# Editing a nanobody against a G-type lysozyme inhibitor

The target was the G-type lysozyme inhibitor from Lysobacter.

Target sequence: MPRFLRWLALGLALAGAAATAEDRKTVQAVQFAKGASASSVSGRVHGYDTASYTLGAKAGQTMEVRLTGSANAYFNVIAPGQDFAMEDAIERTEWSGELPADGSYRIEVFQPRAQARRGETAQYTIHFRID

Starting nanobody, numbered sequentially along the chain: QVQLVESGGGSVQAGGSLRLSCAASGTVDSFAMLGWFRQAPGKEREGVAALYALQDSAYYADSVKGRFTVSLDNAKNTVYLQMNSLKPEDTALYYCAATSRRRSSQPGRITTDYWGQGTQVTVSA

In silico complex, binder last:
């Protein structure tokens, strides 16, 4: 069985048996200081946890996202209303792109499955810029 | 350098099935993402299904959940898209895509995105 398909089967089993002992998924809005176009947030992800950051933006702006502080933290960028990460913003540690839509963008931070399985914690700083 | 070669497209009646294949010329371990995108005439390209290597998980567009399955044969470096219960709305040019990861001592360096040439899927009512 391919490694990637195992996740779908496991997800079904977890939904039935482990509904109350799930991985932690946090979401926080990013606010820029008045007059600023950049912000940084310190964070951490343990195990299979994810930490999401939301930023409001408009189509045509350029967003930059960069992780520092851990070799094992990665992010996806999800455009407003989408389930998929933007095709050039999957599992990155650094990304810059022109934004395709108005709305709330979600930057989801995670660590790779190998580190998550071992119960590791990635401690990072995430840096945002919107111009 | 990575080459993606798609096959398995064709014409089918609504309710039918097709299986697309994409042979990749690299190891799957060097990709951040392997997946399928599609573009219908007059529409923007959209994601259909993808495998994210570091999360070790599959993602699907809402419009195909429960009908399409993406999978990987590591031995053949081939990603598949099993498409069941096909609808006329699934008619599109289907592209295989990969985001490779260059090995480096620097975290987060991504070198290139790769696209296949596309394979046509046509679903008649």
């Amino acid at each position: 069985m391919p490694r990637f398909l195992r996740w779908l089967a496991l997800g079904l089993a977890l939904a039935g048996a482990a509904a109350t002992a799930e991985d932690r998924k946090t979401v926080q809005a990013v606010q820029f200081a008045k007059g600023a176009s950049a912000s940084s947030v310190s964070g951490r992800v343990h195990g299979y946890d994810t930490a999401s950051y939301t930023l409001g933006a408009k189509a045509g702006q350029t967003m930059e996202v960069r992780l520092t502080g851990s070799a094992n933290a990665y992010f996806n960028v999800i455009a407003p209303g989408q389930d998929f990460a933007m095709e050039d913003a999957i599992e990155r540690t650094e990304w810059s792109g022109e934004l395709p839509a108005d709305g709330s963008y979600r930057i989801e931070v995670f660590q790779p499955r190998a580190q998550a399985r071992r119960g590791e914690t990635a401690q990072y700083t995430i840096h945002f810029r919107i111009d | 350098q990575v080459q993606l070669v798609e096959s398995g497209g064709g014409s089918v009646q609504a309710g039918g099935s097709l299986r697309l294949s994409c042979a990749a010329s690299g190891t799957v371990d060097s990709f951040a993402m392997l997946g399928w995108f599609r573009q219908a005439p007059g529409k923007e390209r959209e994601g259909v299904a993808a495998l994210y290597a570091l999360q070790d998980s599959a993602y699907y567009a809402d419009s195909v959940k429960g009908r399409f399955t993406v999978s990987l044969d590591n031995a053949k470096n081939t990603v598949y898209l099993q498409m069941n219960s096909l609808k006329p709305e699934d008619t599109a040019l289907y592209y295989c895509a990969a985001t490779s990861r260059r090995r480096s001592s620097q975290p987060g360096r991504i070198t290139t995105d790769y696209w296949g040439q596309g394979t046509q899927v046509t679903v008649s009512a």

All structures and binding effects here were predicted by computation, not measured in experiments.

## D56→S/T99→S/G108→L

The predicted interaction between the target and the D56→S/T99→S/G108→L candidate suffered. In the starting binder, D56 in the CDR2 loop lay against target R113 and formed a salt bridge with it. In CDR3, T99 only grazed target E87, and G108 had no stable partner.

The candidate could not be placed reliably on the target, and the three edits could not be judged separately. The starting design remained the current lead.

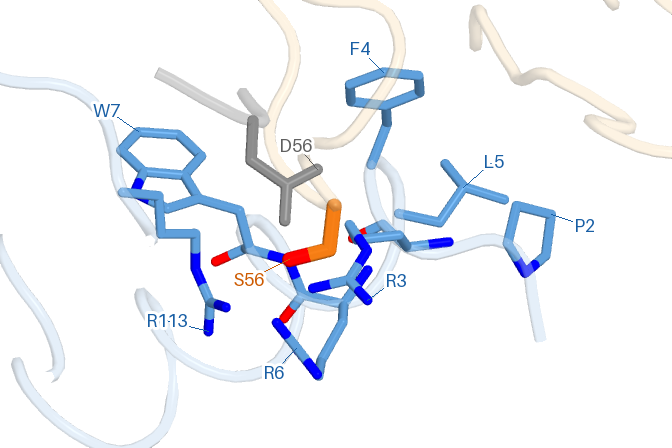
D56→S laid onto the earlier pose near target R113 and P2 through W7, with the old side chain in gray, the new one in orange and target residues in blue. These views use one predicted model apiece and draw its polar contacts as dashes; the text counts only contacts that most of the models share.

## Y52→F

The binder was modified through Y52→F, and its predicted affinity fell. This CDR2 tyrosine rested against target I90 and E91 and hydrogen-bonded to the backbone of target A85.

Phenylalanine keeps the ring and lacks only the hydroxyl, yet no dependable binding pose emerged. That suggested the hydrogen bond helped hold the loop in place. The edit was dropped.

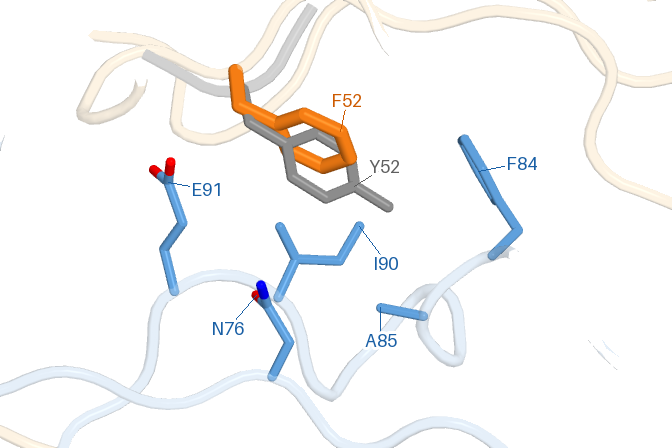
Y52→F with target N76, F84, A85, I90 and E91.

## D113→M

Under D113→M, the binder's computed affinity moved sharply upward. The CDR3 aspartate had made no lasting contact, whereas methionine settled against target E87. The pose also shifted: binder Y59 gained a hydrogen bond to target E108, while framework residues F37 and W115 came away from target E87.

Removing a negative charge near an acidic stretch of the target may have eased repulsion, and a flexible, neutral side chain can lie along a glutamate's carbon stem. This candidate became the current lead.

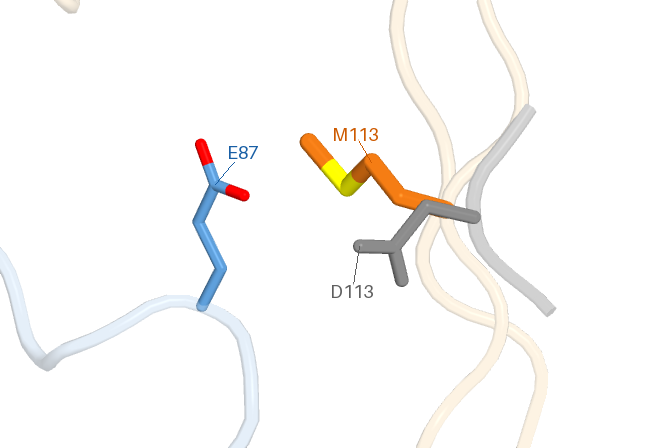
D113→M beside target E87, with the old binder laid onto the new pose.

## A53→L

Per the model, A53→L probably enhanced recognition of the target. Both before and after, this CDR2 position hydrogen-bonded to target E91 through its backbone, so the contacts did not explain the gain. The edit joined D113→M in the current lead.

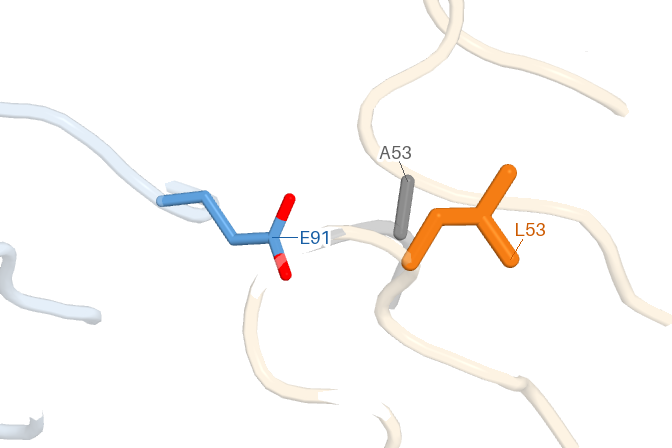
A53→L beside target E91.

## A32→S/M33→F/Q55→N

The modelled interaction between the target and the A32→S/M33→F/Q55→N candidate suffered badly. A32 and M33 in CDR1 had both pressed against target I90. Q55 in CDR2 had hydrogen-bonded to target N76, touched target F110 and bonded to target E91 through its backbone.

No trustworthy pose remained. Added polarity or bulk beside the isoleucine could have been responsible, as could an amide too short to reach its partner. None of the edits was kept.

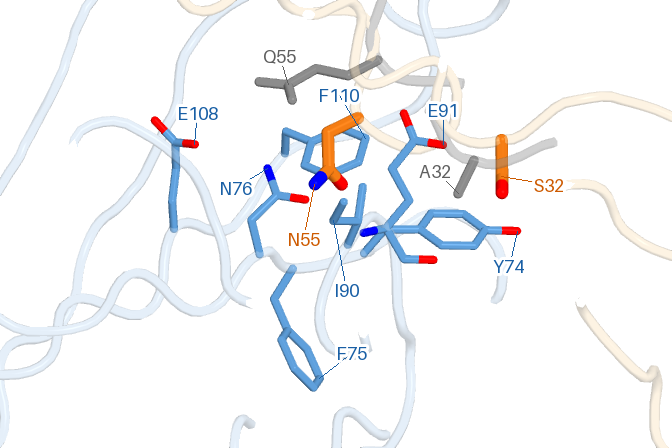
Q55→N and A32→S laid onto the earlier pose, near target N76, I90, E91 and F110.

## L54→V

L54→V was the next change to the binder, and predicted affinity fell. Valine preserved the CDR2 leucine's contacts with target Y74, E91 and P112, along with its backbone hydrogen bonds to target E91 and R113. Elsewhere, however, binder R101 lost a salt bridge to target E91.

Valine is shorter and branches closer to the backbone, so it may have filled the same site less snugly. The current lead kept its leucine.

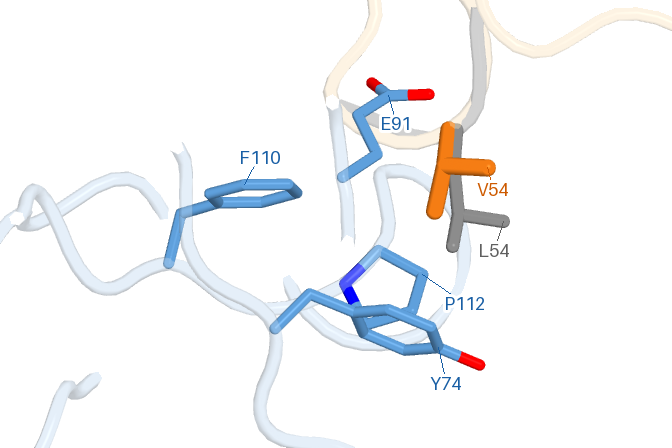
L54→V with target Y74, E91, F110 and P112.

## L54→P/D56→N/Y59→F

Under L54→P/D56→N/Y59→F, expected affinity moved steeply downward. These CDR2 residues had supplied several polar links: L54's backbone bonds to target E91 and R113, D56's salt bridge to target R113, and Y59's hydrogen bond to target E108.

Proline has no backbone NH to donate, asparagine has no charge and phenylalanine has no hydroxyl. Proline's rigidity made it a plausible culprit, but with three edits and no reliable pose, that was only an inference. The current lead stood.

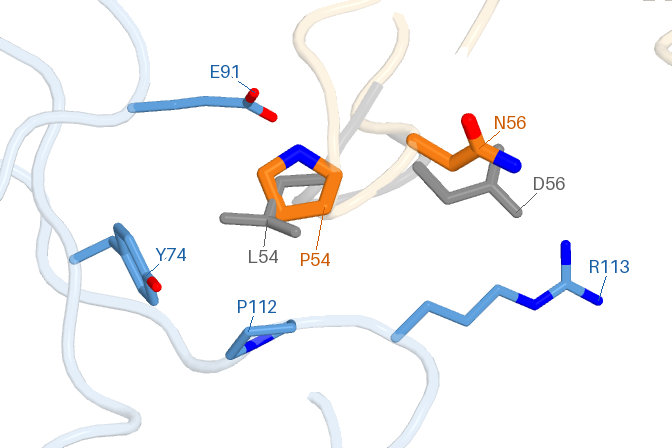
L54→P and D56→N laid onto the earlier pose, with target Y74, E91, P112 and R113.

## G108→R

According to the model, G108→R probably left recognition of the target intact. The CDR3 glycine had no regular contact, while arginine reached target S96. Meanwhile, binder R102 came close to target R92, another positive charge.

A small packing gain and some repulsion may have cancelled out, or neither may have mattered much. The edit was not carried forward.

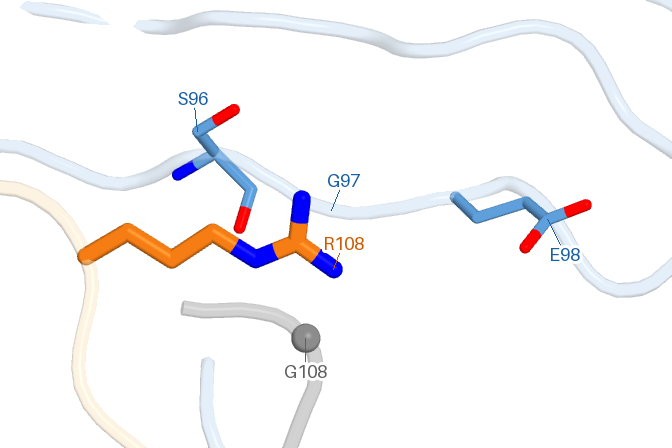
G108→R near target S96, G97 and E98, with the old binder laid onto the new pose.

## M33→L/D56→Y/T111→V

The predicted interaction with the target was essentially unaffected by M33→L/D56→Y/T111→V. Leucine took over methionine's contact with target I90, and valine in CDR3 sat against target D88 as threonine had. Tyrosine still lay along target R113, though without aspartate's salt bridge.

Each position kept its packing partner, which may explain the tolerance, although opposing effects could have been hidden. The current lead did not change.

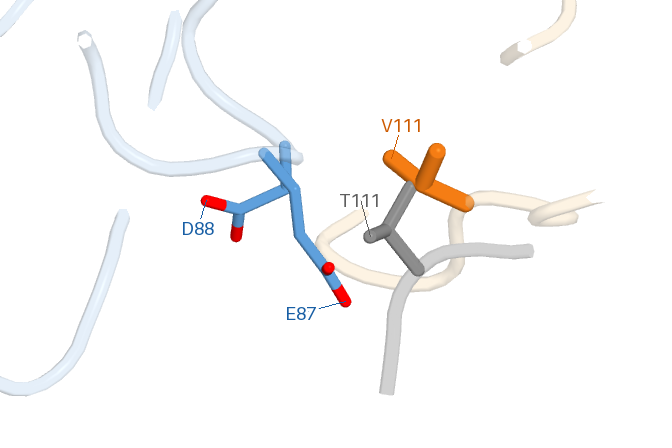
T111→V with target E87 and D88.

## T99→E/S105→N/I110→K

The binder's CDR3 was modified through T99→E/S105→N/I110→K, and computed affinity rose. T99 had only brushed target E87 and I90. The longer glutamate hydrogen-bonded to the backbone of target D88, despite approaching that residue's negative charge. Binder position 105, previously unengaged, now hydrogen-bonded to target R92 and leaned on target E94.

Neither isoleucine nor lysine at binder position 110 held a contact in these poses, but binder R102 gained a salt bridge with target D88 and lay against the like-charged target R92. The richer polar network plausibly outweighed the repulsions, though no single edit could be credited. All three entered the current lead.

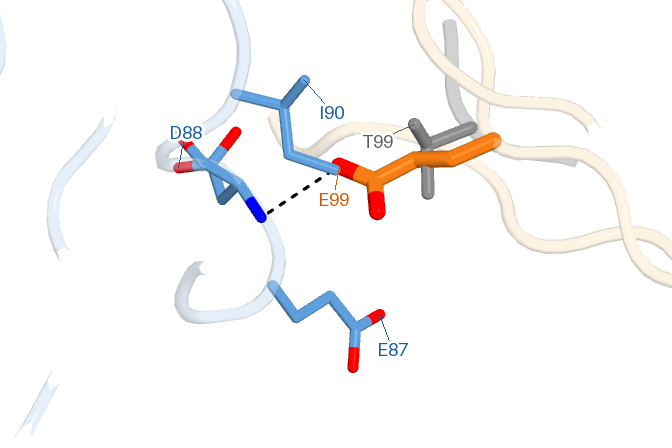
T99→E with target E87, D88 and I90.

## A32→K

Under A32→K, modelled affinity moved downward. Lysine kept alanine's contact with target I90 and added a hydrogen bond to its backbone, but brought a positive charge near target R92.

In CDR3, P107 gained a contact with target E94 as N105 lost its own, and E99 lost its bond to target D88. Repulsion and the disturbed loop seemed to cost more than the new bond offered, and alanine stayed.

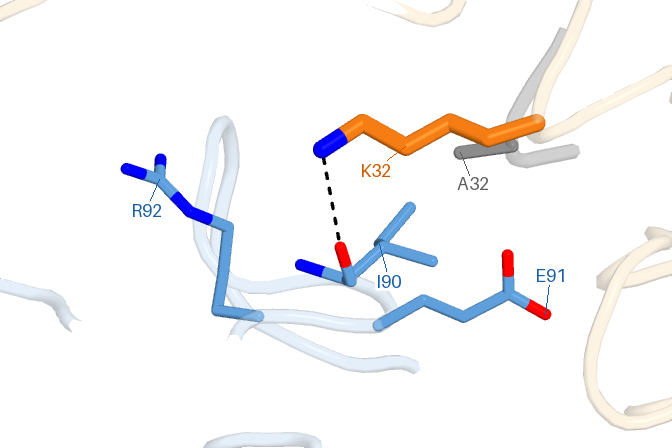
A32→K with target I90, E91 and R92.

## A50→F/Y52→L/M113→R

Per the model, A50→F/Y52→L/M113→R probably impaired recognition. In CDR2, phenylalanine met target F84 just as alanine had. Arginine at binder position 113 rested on target E87, which methionine by then only skimmed. L52, however, made just glancing contact with target N76, I90 and E91, and lacked tyrosine's bond to target A85.

Other contacts were traded: binder T111 gained a hydrogen bond to target D88, while binder Y59 and D62 lost theirs to target E108 and D83. Losing Y52 was a likely contributor, given the Y52→F result. The candidate was set aside.

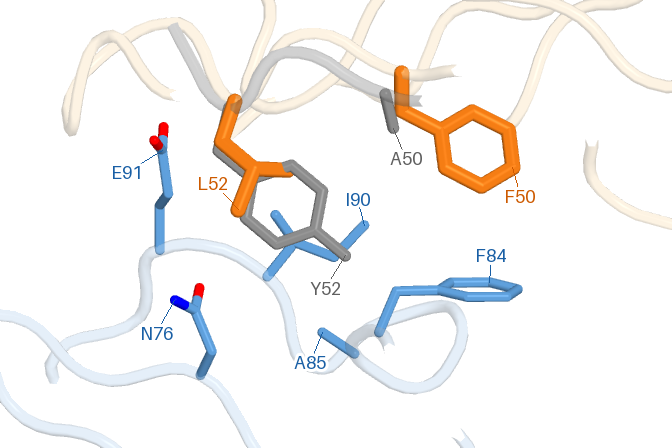
Y52→L and A50→F with target N76, F84, A85, I90 and E91.

## Y59→V

The computed interaction between the target and the Y59→V candidate was largely unaffected. The tyrosine had hydrogen-bonded to target N76 and E108 and touched target F84. Valine gave up both bonds and nestled against target D83 and F84.

Binder Y52 and L53 also lost contacts, while binder A32, L54 and E99 gained packing on target E91, F110 and E87, respectively. That redistribution may have compensated. The current lead retained Y59.

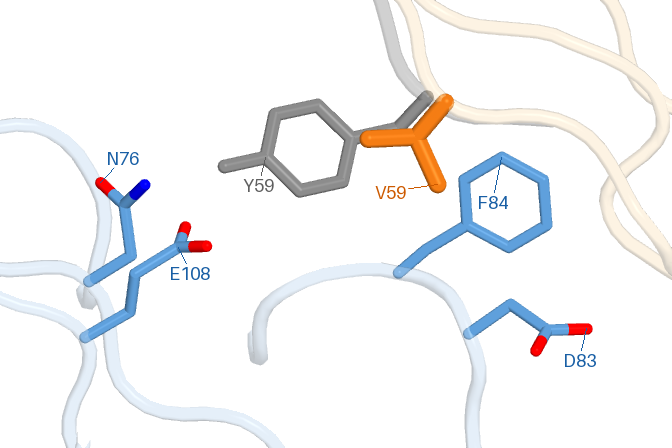
Y59→V with target N76, D83, F84 and E108.

## D56→N

With D56→N as the binder's only modification, predicted affinity held steady. Asparagine, similar in shape to aspartate, stayed against target R113 but could not form the salt bridge.

The charge therefore appeared dispensable, which hinted that its loss had not driven the earlier setbacks involving this position. The edit was not adopted.

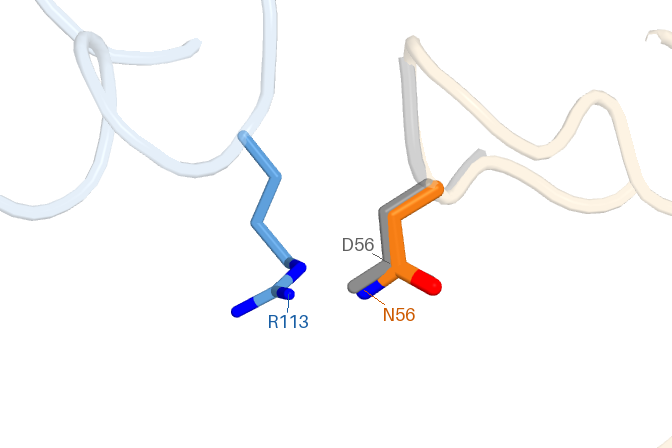
D56→N beside target R113.

## Y52→H/L53→H/E99→D

Under Y52→H/L53→H/E99→D, expected affinity dropped a long way. Of the tyrosine's partners, H52 retained only target I90. H53 preserved the backbone bond to target E91. The shorter D99 lost the hydrogen bond to target D88 yet stayed near its negative charge.

Binder G108 and T111 picked up contacts, while binder A32, Y59 and A61 each lost one. Reduced reach at positions 52 and 99 offered a plausible explanation, though neither was isolated. The current lead was unchanged.

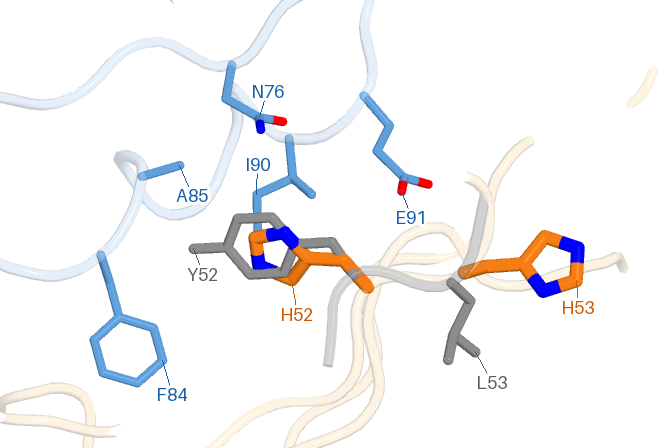
Y52→H and L53→H with target N76, F84, A85, I90 and E91.

## A50→S/Y52→W/R101→L

The model indicated that A50→S/Y52→W/R101→L probably impaired recognition severely. Serine lost alanine's contact with target F84. Tryptophan still lay on target I90 and E91, but no longer engaged target N76 or A85. In CDR3, leucine exchanged R101's salt bridge with target E91 for a faint touch on target Y74.

The binder adopted a different pose, perhaps because several points of attachment had weakened together. These edits were discarded.

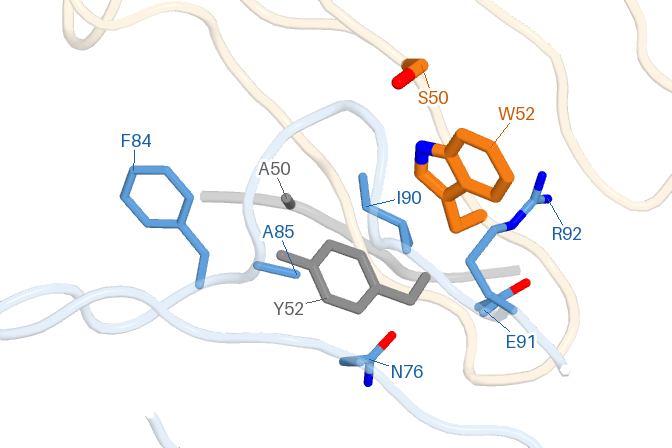
Y52→W and A50→S with target N76, F84, A85, I90, E91 and R92.

## What this target wants from a binder

The best design overall carried A53→L/T99→E/S105→N/I110→K/D113→M. It had a confidently modelled interface and was predicted to bind far better than the starting nanobody.

Final sequence: QVQLVESGGGSVQAGGSLRLSCAASGTVDSFAMLGWFRQAPGKEREGVAALYLLQDSAYYADSVKGRFTVSLDNAKNTVYLQMNSLKPEDTALYYCAAESRRRSNQPGRKTTMYWGQGTQVTVSA

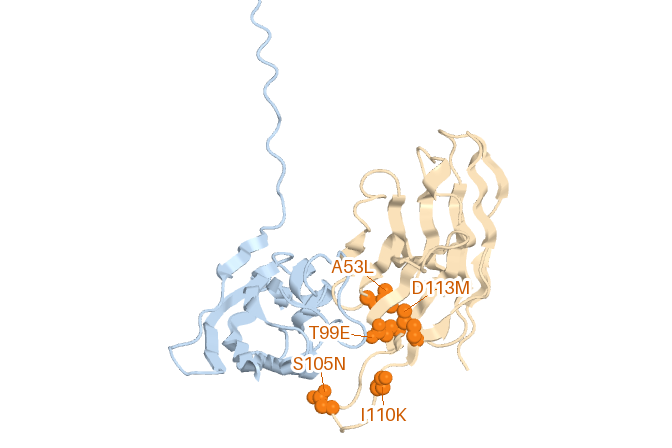
The whole final complex, with the target in pale blue, the binder in pale orange and side chains that differ from the start as orange spheres.

The predictions favored an interface built around CDR2. Binder position 52 did best with tyrosine, whose ring covered target I90 and E91 while its hydroxyl reached the backbone of target A85. Position 54 preferred leucine to valine against target Y74 and P112, and position 53 preferred leucine to alanine. The backbone of binder residues 53 to 55 and the positive side chain of binder R101 converged on target E91, while binder Q55 bonded to target N76.

Around that core, the predictions favored a small alanine at binder position 32 beside target I90, neutral methionine over aspartate at binder position 113, and E99, N105 and K110 as a set, with CDR3 engaging target D88, R92 and E94. Binder positions 56 and 59 were more forgiving, tolerating asparagine and valine, respectively.

The predictions argued against shortening binder L54 or placing lysine at position 32 near target R92. They were most consistent about binder Y52: every candidate that replaced it, alone or alongside other edits, was expected to bind worse.